# Editing a minibinder against a MobA-like protein

The target is a bacterial MobA-like NTP transferase domain-containing protein, possibly just one domain of it.

Target sequence: MRIGAIILAAGEGKRLNGRIKALIQIGSVTFLDKAISLLDSPEICERIVVLGYKADEVKRALTFSNVSIAINDFWKNGMTSSLKVGTSNLSKNLDGFMVMPVDLPLLKKETLIKTLETFQKDSSKIVRPRYRKIPGHPVIFPIEFVEKIIELDDNLEPNTILKRSIDRVKYFDTDQSCVKDLDTEVELDLIL

Starting binder, 64 residues: MGLKYLEKFKNYLVKRNKDWESKPKAIQEMKKLAKKFSKKEKKIFYKALILYYRLRRKDFEKEQ

The target's site spans helices, a strand (Ser68 to Ile71) and loops. It mixes hydrophobic residues, including Phe74, Val85 and Ile150, with acidic ones, including Asp73, Glu151 and Asp154. The binder faces it with its second and third helices. All structures and binding outcomes here are computed, and none has been measured.

## 1. Positions 31 and 56

Q: With binder edits Lys31 to His and Arg56 to Lys, is tighter binding predicted?

A: No, much weaker, with no reliable pose. In the starting design, Lys31 forms a salt bridge with target Asp154, and Arg56 forms one with Asp73 while touching Ile71. Shorter replacements may not reach, though either edit could be responsible.

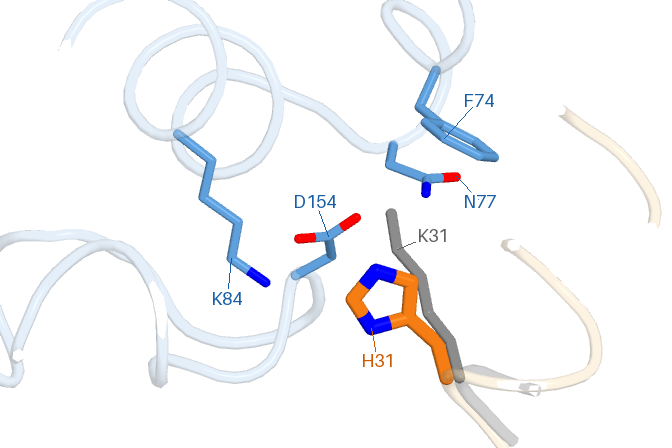
Lys31 to His near target Phe74 and Asp154, with the old side chain gray, the new orange and target residues blue. Only one of the repeated predictions is pictured each time, with dashes for its possible hydrogen bonds; some don't hold up in repeat predictions, and the text doesn't count them.

## 2. Positions 28 and 60

Q: Do Gln28 to Leu and Phe60 to Asp weaken or strengthen the predicted association?

A: They weaken it greatly, leaving the pose uncertain. Leucine cannot make Gln28's hydrogen bond to target Asn77. Aspartate puts charge where Phe60 lies against target Ile69 and Ile71, probably a poor match.

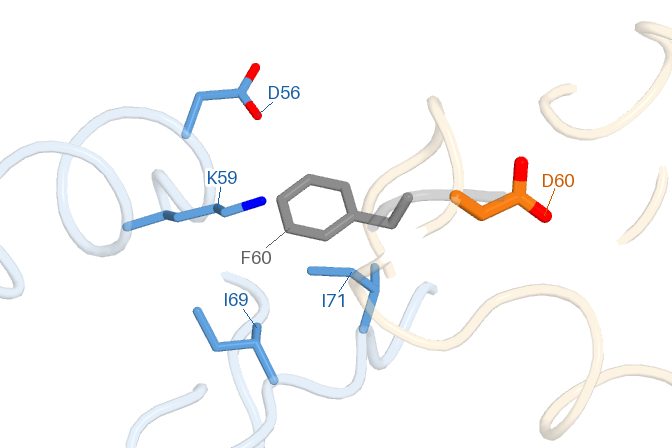
Phe60 to Asp, overlaid on the earlier pose, near target Lys59, Ile69 and Ile71.

## 3. Positions 50 and 53

Q: Are Ile50 to Leu and Tyr53 to Asp expected to increase affinity?

A: No; a large decrease is expected, and no dependable complex emerges. Ile50 touches target Ser88 and Ile150, while Tyr53 covers Phe74, Lys84, Val85 and Ser88. Trading that broad ring for a small acid seems the likelier cause.

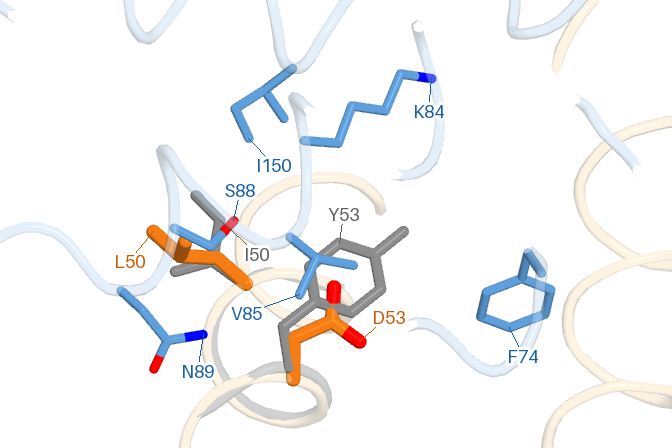
Tyr53 to Asp and Ile50 to Leu, overlaid on the earlier pose, near target Phe74, Val85 and Ile150.

## 4. Positions 46 and 61

Q: Is the variant with Tyr46 to Lys and Glu61 to Ala predicted to bind more tightly?

A: No, far less tightly, and its placement is unclear. Tyr46 rests on target Ile150 and Glu151, whereas Glu61 only grazes the site. A charge beside Ile150 may be unwelcome.

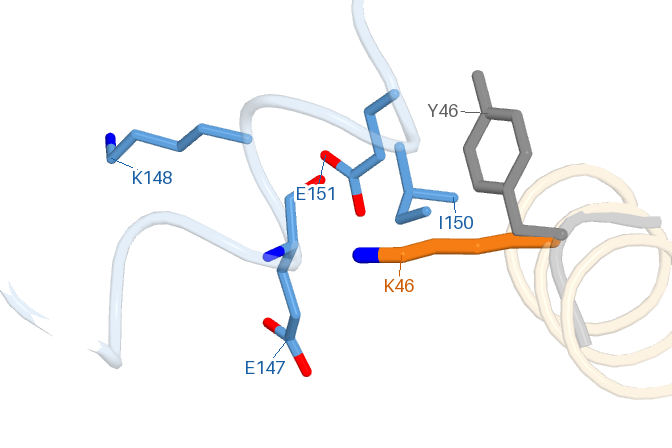
Tyr46 to Lys, overlaid on the earlier pose, near target Ile150 and Glu151.

## 5. Positions 27 and 60

Q: What do Ile27 to Val and Phe60 to Tyr do to the predicted association?

A: They strengthen it, and both carry forward. Valine keeps the contact with target Phe74. Tyrosine preserves the ring's packing on target Lys59, Ile69 and Ile71 and adds a hydrogen bond to Asp56, which may contribute.

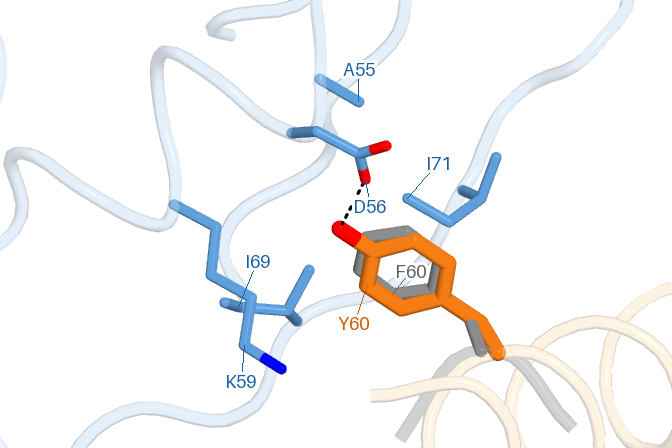
Phe60 to Tyr near target Asp56, Lys59, Ile69 and Ile71.

## 6. Positions 46, 57 and 64

Q: Should Tyr46 to Ala, Arg57 to Ala and Gln64 to Asn raise the computed affinity?

A: Yes, an increase is expected, and all three are kept. Ala46 retains target Ile150 but loses Glu151, which now pairs with binder Lys43. Ala57 still touches target Ala70, giving up Ser68 and Asn89. Asn64 adds a backbone hydrogen bond to target Lys59. Smaller side chains may let the third helix settle better.

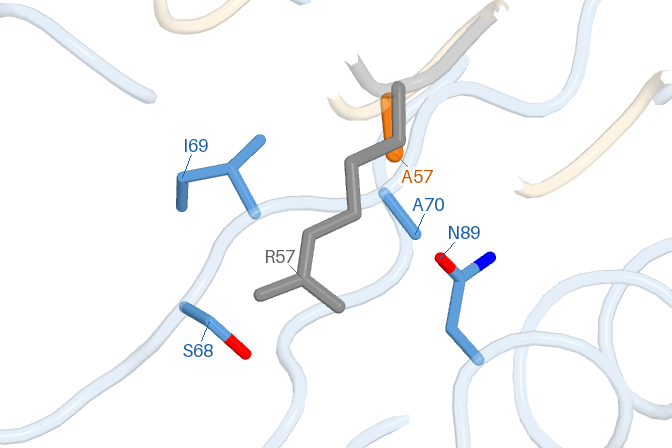
Arg57 to Ala near target Ser68, Ala70 and Asn89.

## 7. Positions 24 and 35

Q: Do Pro24 to Ala and Lys35 to Pro give tighter modelled binding than the best design so far?

A: Yes, tighter, so both stay. Ala24 touches target Asp73 and Phe74 as proline did, while Pro35 gives up a salt bridge to Asp153. These contacts do not explain the gain.

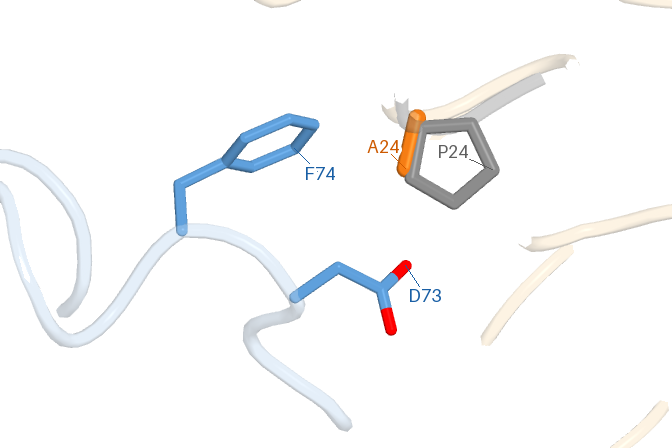
Pro24 to Ala near target Asp73 and Phe74.

## 8. Positions 30 and 51

Q: Do Met30 to Phe and Leu51 to Ala weaken or strengthen the modelled association?

A: Neither, and they are set aside. These positions make no lasting target contact before or after.

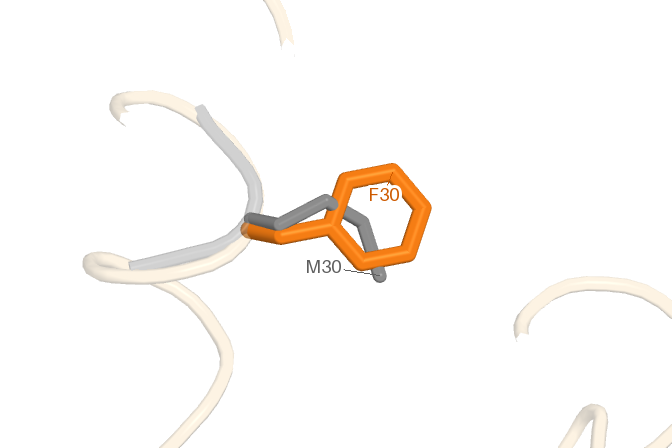
Met30 to Phe, with no target residue close enough to draw.

## 9. Positions 46, 53 and 56

Q: Are Ala46 to Asp, Tyr53 to Arg and Arg56 to Lys expected to increase affinity?

A: No; a steep drop is expected, with no trustworthy pose. Charges replace the groups touching target Ile150 and Val85, and Asp73 loses its arginine partner. Each position also changed in an earlier weakened variant, but never alone.

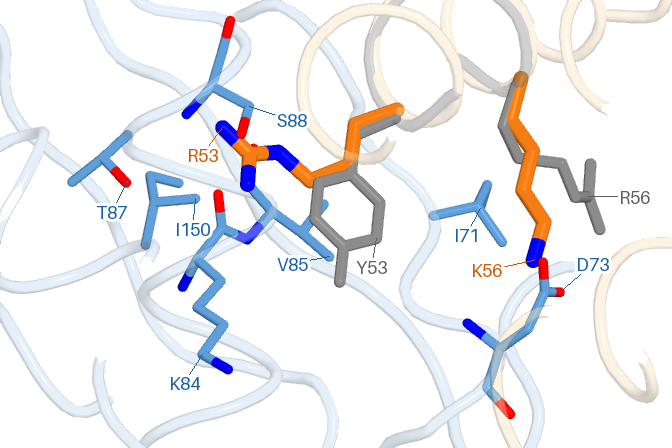
Tyr53 to Arg and Arg56 to Lys, overlaid on the earlier pose, near target Ile71, Asp73 and Val85.

## 10. Positions 31 and 50

Q: With Lys31 to Ile and Ile50 to Val, is binding predicted to tighten?

A: No, it stays about as tight, and neither is adopted. Ile31 still touches target Phe74 and Asp154, shedding both the salt bridge and a like charge near Lys84; those changes may cancel. Val50 keeps target Ser88 and Ile150. Elsewhere, binder Pro35 gains contact with Asp153 and Ala46 loses Ile150.

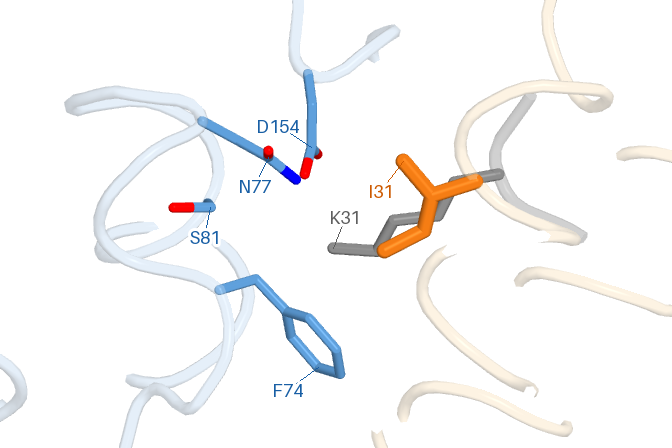
Lys31 to Ile near target Phe74 and Asp154.

## 11. Positions 42 and 57

Q: How do Lys42 to Ser and Ala57 to His affect the predicted association?

A: They weaken it and are dropped. Lys42 only brushes target Glu151, and serine makes no steady contact. His57 trades target Ala70 for Asn89 and a hydrogen bond to Ile69's backbone. Meanwhile, binder Glu61 loses its hold on Ile69, and Tyr60 its bond to Asp56. The larger residue may displace its neighbours.

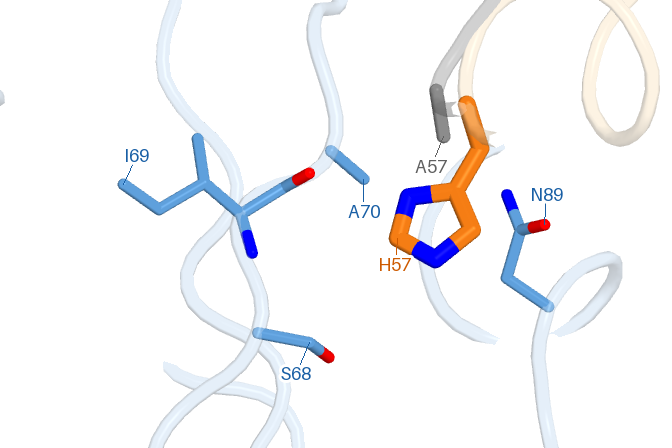
Ala57 to His near target Ile69, Ala70 and Asn89.

## 12. Positions 14 and 33

Q: Are Val14 to Thr and Leu33 to Ile expected to raise affinity?

A: No; little change is expected, and neither is kept. Old and new residues alike, in the first and second helices, lack steady target contacts.

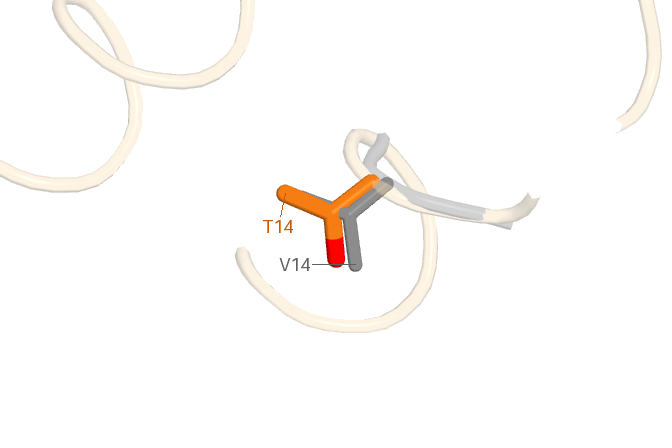
Val14 to Thr, with no target residue within drawing range.

## 13. Positions 16 and 60

Q: Is the variant with Arg16 to Pro and Tyr60 to Phe predicted to bind more tightly?

A: No, about as tightly, so the best design so far stands. Loop position 16 stays off the interface. Phe60 loses the hydrogen bond to target Asp56 but packs against it, Ala55, Lys59, Ile69 and Ile71. The ring apparently matters more than the hydroxyl.

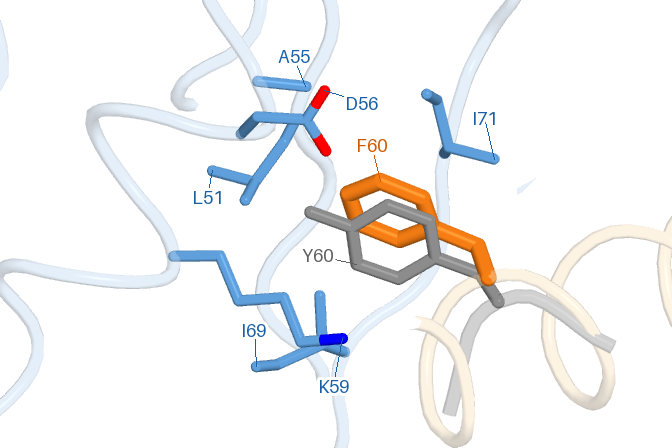
Tyr60 to Phe near target Ala55, Asp56, Ile69 and Ile71.

## 14. Positions 26 and 38

Q: Do Ala26 to Lys and Ser38 to Thr weaken or strengthen the computed association?

A: Neither, and they are left behind. No consistent target contact appears at either position, before or after.

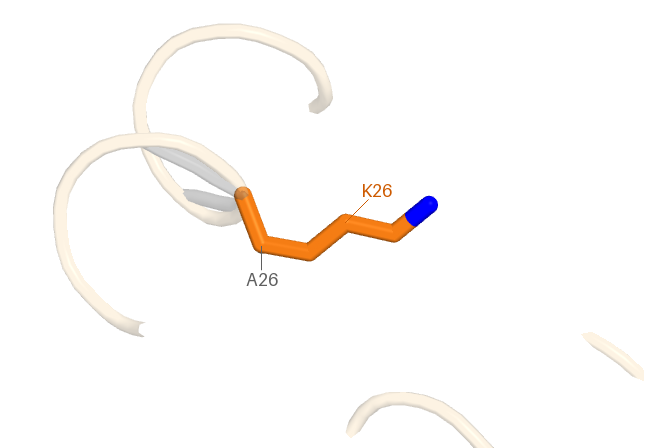
Ala26 to Lys, with no target residue near enough to show.

## 15. Positions 31 and 43

Q: Are Lys31 to Ser and Lys43 to Leu expected to increase affinity?

A: No; a large decrease is expected, the pose is unresolved, and both are discarded. The lysines pair with target Asp154 and, in the best design so far, Glu147. Since isoleucine was tolerated at 31, lost packing on Phe74 or the missing Lys43 salt bridge is a likelier cause than lost charge at 31 alone.

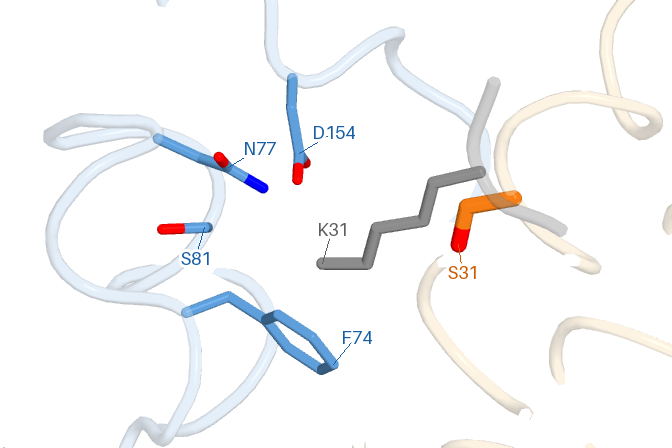
Lys31 to Ser, overlaid on the earlier pose, near target Phe74 and Asp154.

## The overall best design

Variant 7 is the best, predicted to bind far better than the start. It carries Ala24, Val27, Pro35, Ala46, Ala57, Tyr60 and Asn64.

Final sequence: MGLKYLEKFKNYLVKRNKDWESKAKAVQEMKKLAPKFSKKEKKIFAKALILYYRLRAKDYEKEN

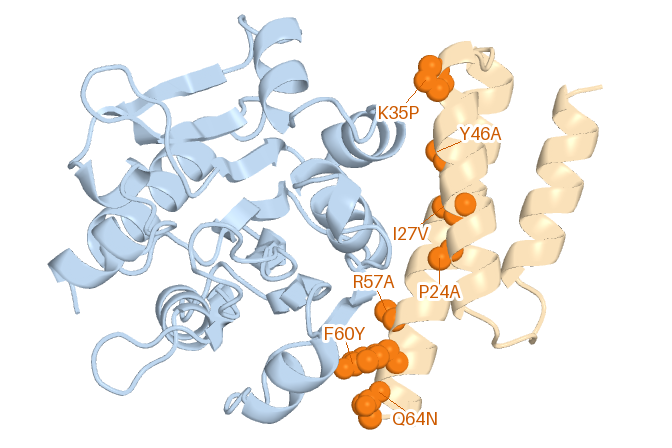
The final complex, with the target pale blue, the binder pale orange and changed side chains as orange spheres.

## What this target wants

Edits always came in groups, so preferences at single positions are inferred. The predictions favor aromatic rings at binder position 53, over target Phe74 and Val85, and at 60, over Ile69 and Ile71. They favor hydrophobic residues at 24 and 27 against Phe74 and at 50 against Ile150, with small alanines at 46 and 57.

Among polar contacts, they favor keeping binder Gln28 for Asn77, Lys43 for Glu147 and Arg56 for Asp73. Tyr52, Arg54 and Glu61 also supply hydrogen bonds. Position 31 accepts lysine or isoleucine.

They disfavor charges at 46 and 53, aspartate at 60, histidine at 57, histidine or serine at 31 and lysine at 56. Edits away from the interface offer no predicted gain.